Designing a nanobody against a phosphotransferase EIIB domain

The target is a phosphotransferase system EIIB component type 2/3 domain-containing protein from Bacillota.

Target sequence: MKKVLIAGGLCGTTMLTAADKIKERCLTRNQEIHVKIQNLWETSYVTPGYDLIIEMFPFFEEEKCPVISGKPFISHIGEKALIEQIVNHLEE

Starting nanobody, numbered sequentially along the chain: QVQLQESGGGLVQAGGSLRLSCTTSGLTSNNYGMSWFRQAPGEEREFVGAIIVKDGFTDYADSVKGRFTISRDNAKNTFYLQMNSLKTEDTAVYYCAALGRSRKYPRLFEIYWGQGTQVTVSS

A model of the two together, with the target as the first chain:
């Protein structure tokens, strides 16, 4: 089971909605994933062991796993394309 | 020695506007986020909105979307919260805060808080 981190210092509703959309799209492709949401203003330590990081702030550099910008979940521009990119990454 | 100082709070009537300022010092890179939080008496601190300093991208809590705007003065280390169409529910102490990755402990994020400025919205 792939583990995805959604991390940022943004409104928790935005991150919850993003997590739900990713899980829903993965389910339609018969893929079970675990999504962790971390509000960096509440918990400032980030544990290792994720297969993908979706960053809502561009803070993650030189990570052991791929990092994808979550900006389309905030702007609502290019959101569908981002979801497909994420799902394709998780199937590899 | 990062320092954040809010100013511009005060008393304003419902429907009015107010602009808060956050003056920063000691932030030596653009790789951080700035946020406004607020706290009413007896309540937990509440996220209001944030700006990603590097590219100017903003996001807001649903309760303030369309009424509040965060911006940055490019010539100075000052961030603003423009508050329009104020409601009595907006009464709180407003804090600016900065979030950035620790250089010493890469799995840790450092958070710096201002002292707060009071905003009171009367009916």
């Amino acid at each position: 089971m792939k583990k995805v981190l959604i991390a940022g210092g943004l409104c928790g509703t935005t991150m919850l909605t993003a997590a739900d959309k990713i899980k829903e799209r993965c389910l339609t492709r018969n893929q079970e994933i675990h999504v962790k949401i971390q509000n960096l203003w509440e918990t400032s330590y980030v544990t290792p062991g994720y297969d993908l990081i979706i960053e809502m702030f561009p803070f993650f550099e030189e990570e052991k796993c791929p990092v994808i910008s979550g900006k389309p979940f905030i702007s609502h521009i290019g959101e569908k394309a981002l979801i497909e990119q994420i799902v394709n990454h998780l199937e590899e | 020695q990062v320092q954040l100082q809010e100013s511009g709070g005060g008393l304003v009537q419902a429907g009015g506007s107010l602009r808060l300022s956050c003056t920063t010092s000691g932030l030596t890179s653009n790789n951080y986020g700035m946020s406004w939080f607020r706290q009413a008496p007896g309540e937990e601190r509440e996220f209001v909105g944030a700006i990603i300093v590097k590219d100017g991208f903003t996001d807001y809590a649903d309760s303030v979307k369309g009424r509040f705007t965060i911006s940055r003065d490019n010539a100075k280390n000052t961030f603003y919260l423009q508050m329009n169409s104020l409601k009595t529910e907006d009464t709180a102490v407003y804090y600016c805060a900065a979030l950035g990755r620790s250089r010493k402990y890469p799995r840790l994020f450092e958070i710096y808080w201002g002292q707060g400025t009071q905003v009171t919205v009367s009916s």

Nothing here is measured in the laboratory; the structures and the effects on binding are all computational predictions.

We begin with N31R+F57L, which is predicted to make the nanobody bind better. In CDR1, N31 lies against the target's F59, whereas arginine reaches the backbone of P58 and F60 with hydrogen bonds and forms a salt bridge with E61. In CDR2, leucine keeps the phenylalanine's contacts with the target's K71, I74 and S75. We cannot divide the credit from this design, and both edits go into the incumbent, our best design so far.

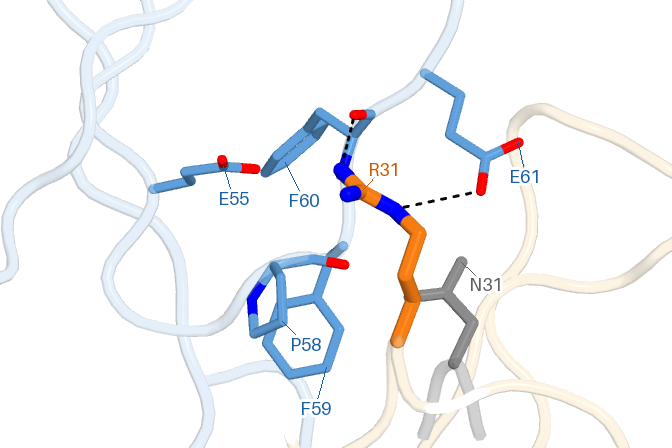
N31R beside the target's P58, F59, F60 and E61, with the old side chain gray, the new one orange and target residues blue. Each close-up shows one of several predicted models, with close polar atoms joined by dashes; a bond that most other predictions lack is treated as absent in the text.

The D59W variant, set against the incumbent, is a far weaker binder in the prediction. The small CDR2 aspartate hydrogen-bonds to the target's T14. With tryptophan there, the complex cannot be modelled reliably, so lost bonding and excess bulk are only possible explanations.

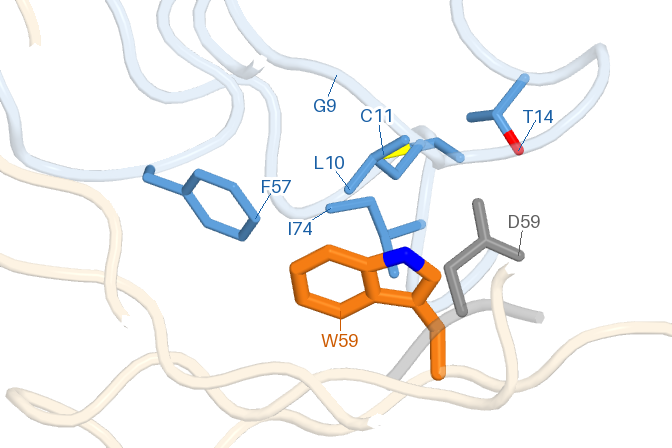
D59W with the target's L10, C11, T14 and I74.

L108R, in CDR3, is computed to be favorable for binding, and we keep it. Both side chains rest against the target's Y45. Elsewhere, the binder's D59 gains contact with the target's L10 and its R107 with V46, while its R101 loses a backbone hydrogen bond to E61. These small shifts do not clearly explain the gain.

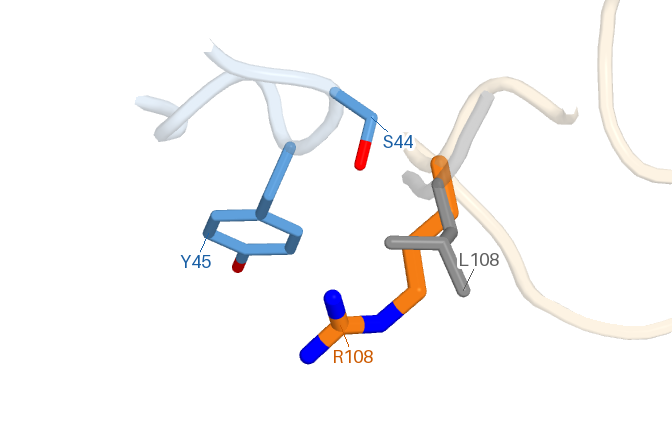
L108R with the target's S44 and Y45.

D55E+D59L makes the predicted binding much worse. In the incumbent, these CDR2 aspartates supply a salt bridge to the target's K71 and the hydrogen bond to its T14. The variant has no trustworthy docked structure, and with both changed together we cannot assign the damage to either.

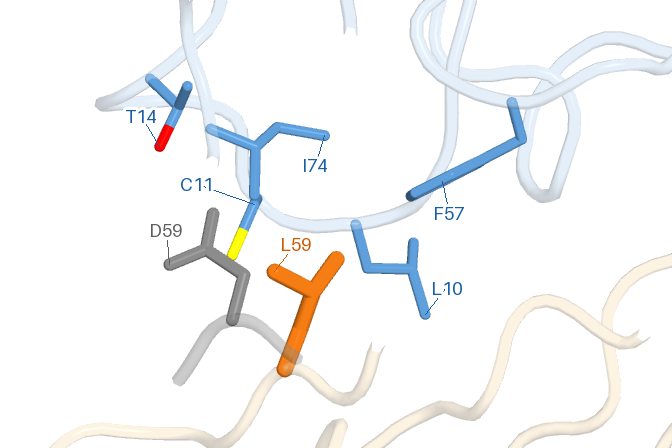
D59L with the target's L10, C11, T14 and I74.

The L57F variant is expected to be a far weaker binder than the incumbent. The restored phenylalanine still meets the target's I74 and S75 but loses K71. This isolates one of our opening edits and suggests that, in the present background, a flexible leucine fits this helical surface better than a rigid ring.

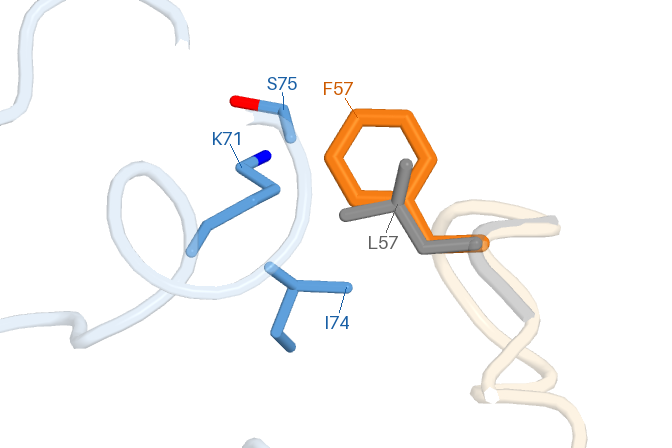
L57F with the target's K71, I74 and S75.

L99H is predicted to be unfavorable for binding. This CDR3 leucine sits among the target's L40, W41, F57 and F59, and histidine holds on to only W41 and F59. A flat, polar ring is probably a poor match for so hydrophobic a patch.

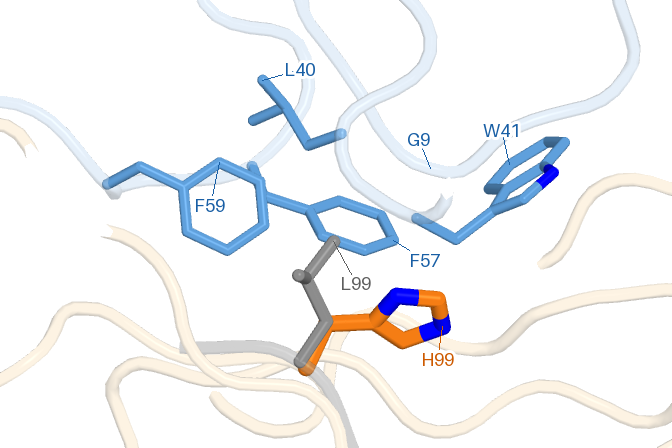
L99H with the target's L40, W41, F57 and F59.

G33L improves the nanobody's modelled binding. With no side chain, this CDR1 glycine only grazes the target's W41, F57 and F59. Leucine settles against G9, L10, W41 and F57, apparently filling an empty hydrophobic space, and the binder's D59 gains a hydrogen bond to the backbone of the target's C11. This becomes the incumbent.

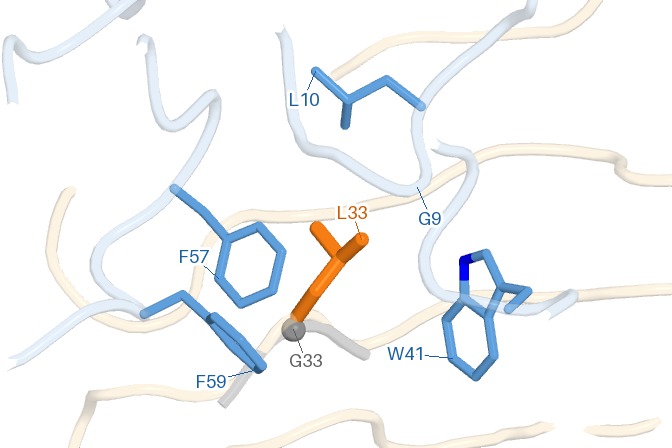
G33L with the target's G9, L10, W41, F57 and F59.

Next door, the Y32L variant is a roughly equivalent binder by computation. Tyrosine only brushes the target's F57, and leucine does little more with F57 and P58. Neither seems to contribute much at the interface, and we stay with tyrosine.

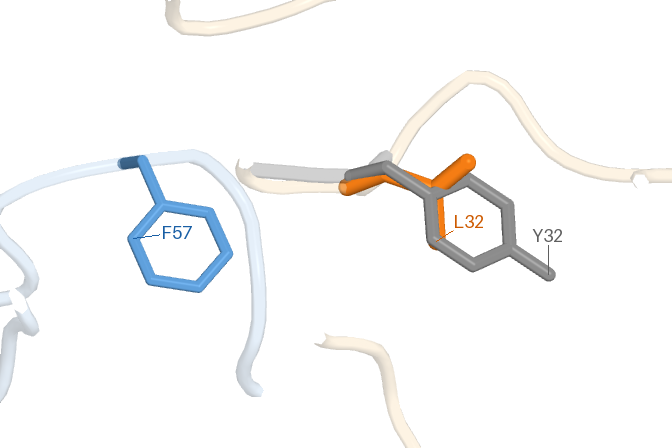
Y32L with the target's F57.

D59L, now on its own, is strongly unfavorable for predicted binding. Leucine touches the target's L10 and I74, but its side chain cannot replace the aspartate's hydrogen bonds to T14 and the C11 backbone. Every design that replaces D59 has fared badly, which suggests that this spot needs a small hydrogen-bond acceptor despite its hydrophobic neighbors.

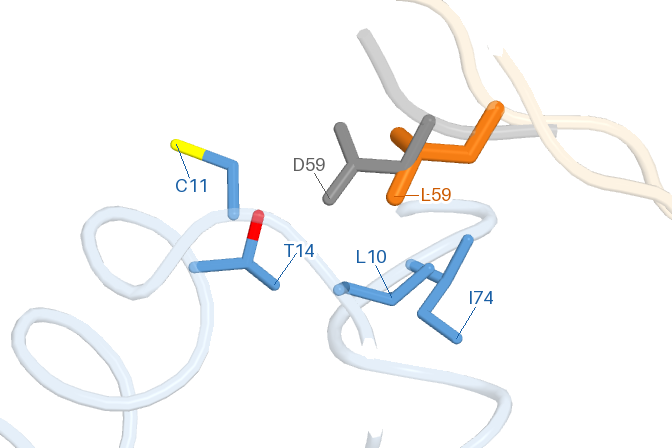
D59L with the target's L10, C11, T14 and I74.

L33I+G100F is expected to make the nanobody bind worse. Isoleucine keeps the target's G9, W41 and F57 but misses L10. In CDR3, G100 skims the target's F59, and phenylalanine finds no lasting partner. The binder's R31 and D59 also lose their bonds to the backbone of the target's F60 and C11. Either edit could be responsible.

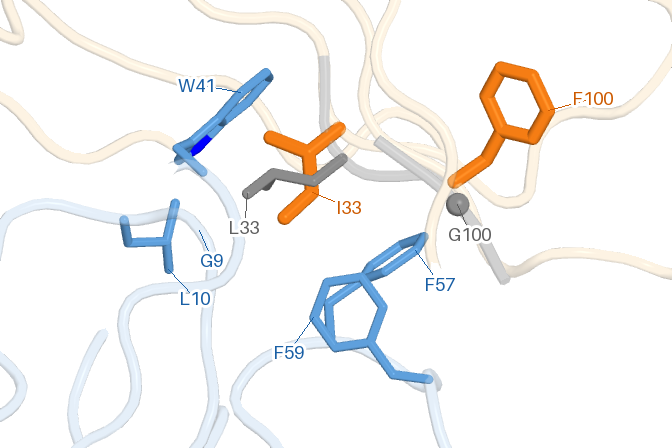
L33I+G100F with the target's G9, L10, W41, F57 and F59.

The T58N variant is a weaker predicted binder than the incumbent. Both residues at this CDR2 position make only glancing contact with the target's I74, so direct contacts explain little. The adjacent D59 does lose its bond to the target's C11, hinting that threonine helps hold its neighbor in place.

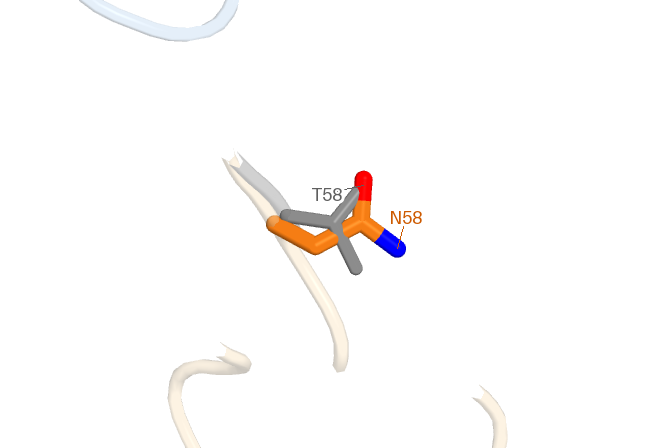
T58N, with no target residue near enough to be drawn.

L99F+R101Y is computed to be very unfavorable for binding. Phenylalanine retains the target's W41 but gives up L40 and F57, and the binder's L33 and S35 lose W41. Tyrosine lies against the target's F59 and F60 but forfeits the arginine's salt bridge to E61. Poorer hydrophobic fit and lost charge pairing may both matter.

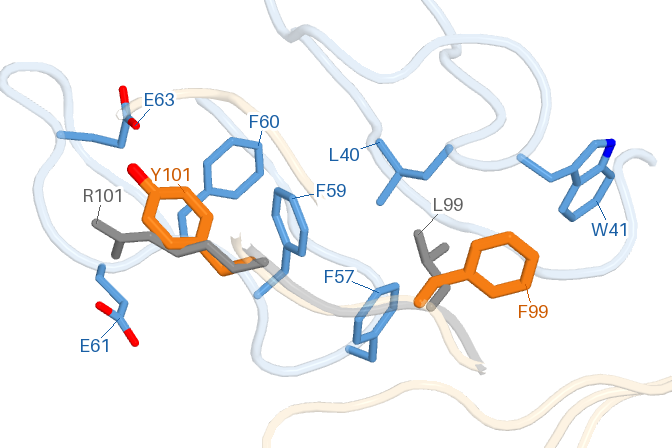
L99F+R101Y with the target's L40, W41, F57, F59, F60 and E61.

K54M leaves the modelled binding about the same. Lysine and methionine both lean on the target's P58, so this CDR2 contact probably needs the length of the side chain and not its charge. The incumbent keeps its lysine.

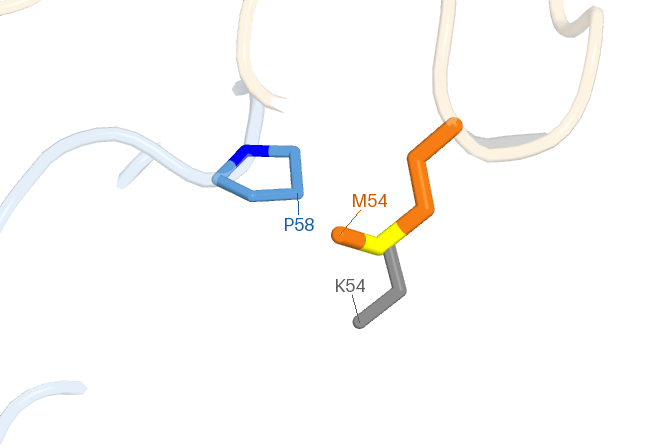
K54M with the target's P58.

Against the incumbent, the L33V variant is predicted to be a far weaker binder. Valine reaches only the target's F57, leaving G9, L10 and W41 behind. Like isoleucine, it branches close to the backbone, and it is shorter still. Leucine's reach and more distant branch seem to be what fill this space.

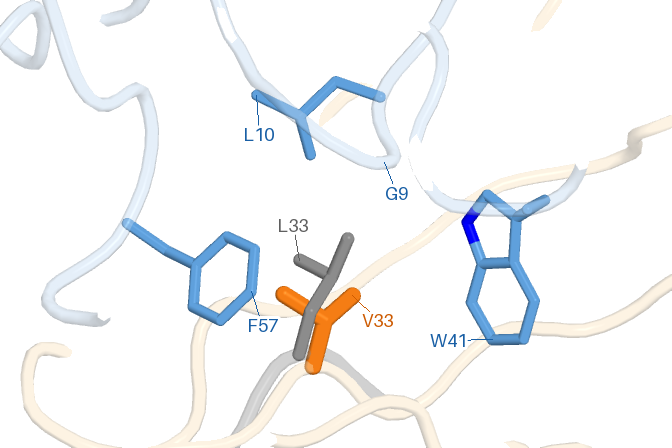
L33V with the target's G9, L10, W41 and F57.

F109L is favorable for predicted binding, and it joins the incumbent. This CDR3 leucine keeps the ring's contacts with the target's L40, T43, S44, Y45 and F59, gives up V46, and gains a backbone-to-backbone hydrogen bond with S44. The binder's R107 picks up the V46 contact. The smaller side chain may let the two loops lie closer together.

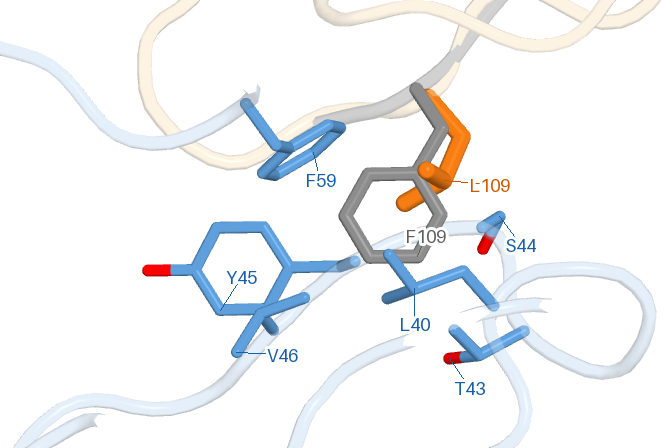
F109L with the target's L40, T43, S44, Y45, V46 and F59.

A97Y makes the computed binding much worse. Alanine, at the base of CDR3, touches the target's W41. Tyrosine does too, but the nanobody shifts on the target, and its S35 loses W41, its K54 loses P58 and its D59 loses the bond to C11. There is probably no room here for a large ring.

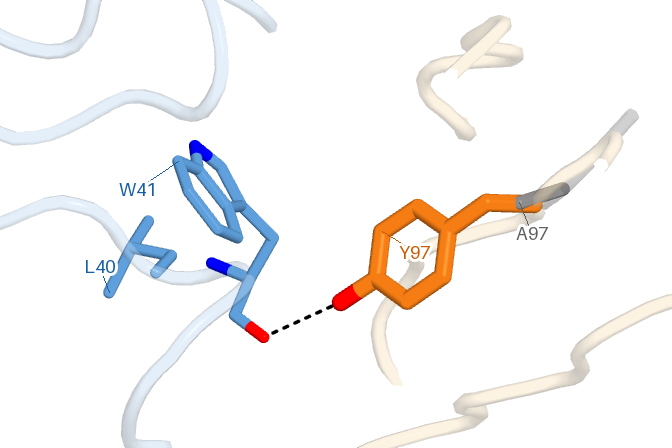
A97Y with the target's L40 and W41.

The L99Y variant is expected to be a far weaker binder than the incumbent. Tyrosine keeps the target's L40, W41 and F57 and even adds hydrogen bonds to the backbone of L40, W41 and T43. Yet the binder's L33 and S35 lose W41, as they did in the design with phenylalanine here. Rings at this position seem to disturb the fit around the tryptophan, and the extra bonds do not compensate.

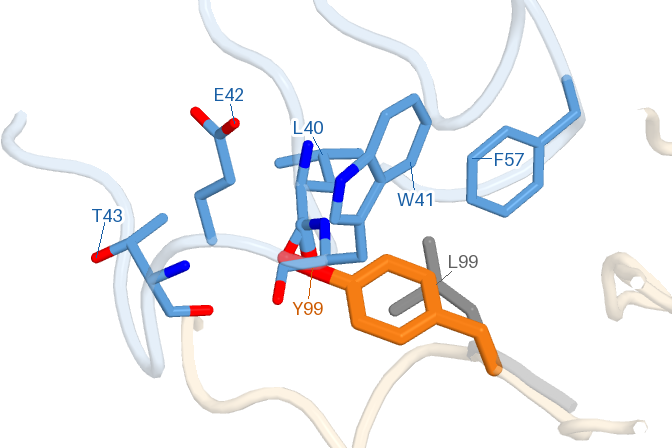
L99Y with the target's L40, W41, T43 and F57.

L57E is strongly unfavorable for binding in the prediction. Glutamate stays in touch with the target's K71, without forming a salt bridge, and loses leucine's contacts with I74 and S75. Despite the nearby positive charge, this site appears to prefer an aliphatic side chain.

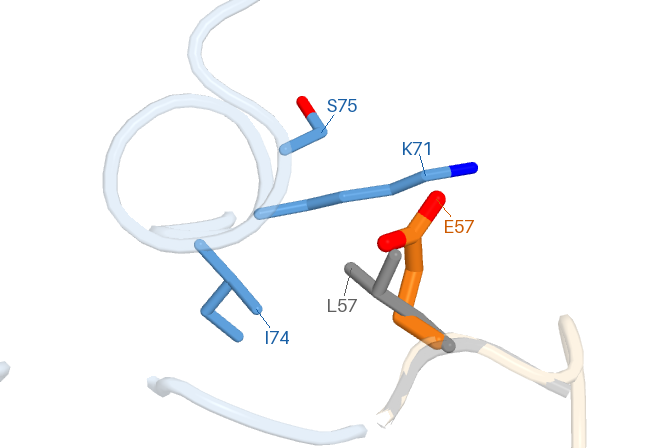
L57E with the target's K71, I74 and S75.

R31V+R101M is predicted to make the nanobody bind much worse. Both arginines form salt bridges with the target's E61, and R31 also bonds to the backbone of its F60. Neither replacement keeps a stable contact with the target. This suggests that the acidic loop needs a positive partner, though it does not tell us which arginine matters more.

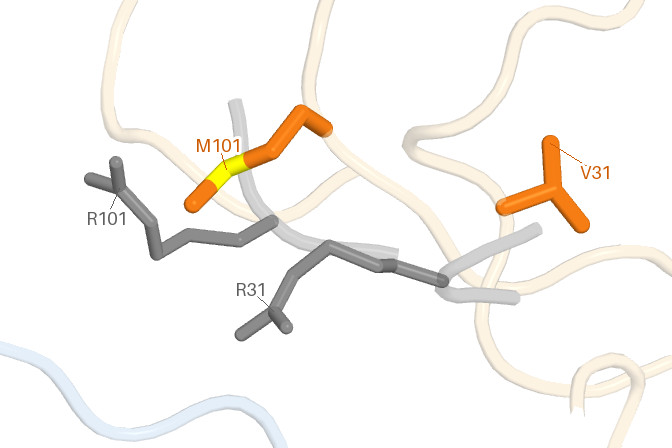
R31V+R101M, with the old binder superimposed on the new pose and no target residue near enough to be drawn.

The best design overall therefore carries N31R+G33L+F57L+L108R+F109L. It is predicted to bind far better than the starting nanobody, and its interface is modelled with confidence.

Final sequence: QVQLQESGGGLVQAGGSLRLSCTTSGLTSNRYLMSWFRQAPGEEREFVGAIIVKDGLTDYADSVKGRFTISRDNAKNTFYLQMNSLKTEDTAVYYCAALGRSRKYPRRLEIYWGQGTQVTVSS

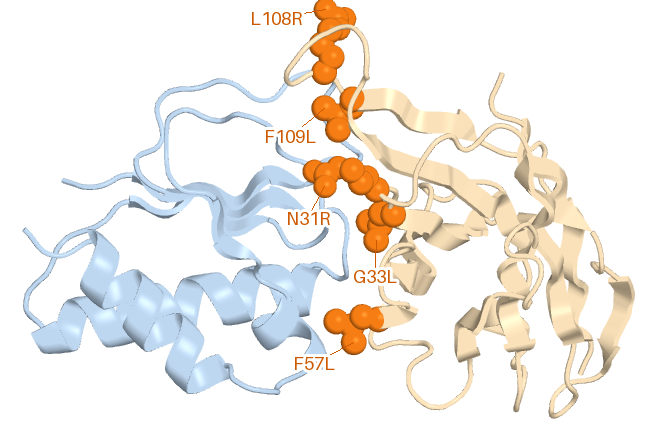
The final complex, with the target pale blue, the binder pale orange and the side chains that differ from the start as orange spheres.

So what does this target want? The predictions favor a close hydrophobic fit around its L10, L40, W41 and F57. The binder supplies this with leucines at 33 and 99 and a small residue at 97, while its S35, F37, I111 and W113 also surround the tryptophan. Leucine is likewise preferred at binder position 57, against the target's K71, I74 and S75, and at 109, along the loop containing S44.

Around that core, the predictions favor aspartate at binder position 59 for the target's T14 and C11 backbone, with threonine beside it at 58, and arginines at 31 and 101, considered together, for the target's E61. Arginine is also preferred to leucine at 108, for unclear reasons. The binder's D55 and R107 pair with the target's K71 and E63, though neither is tested alone, and positions 32 and 54 tolerate the edits tried.

The predictions argue against rings at binder positions 57, 97 and 99, glutamate at 57, valine at 33, hydrophobic replacements for D59, and removing both arginines that face the target's E61.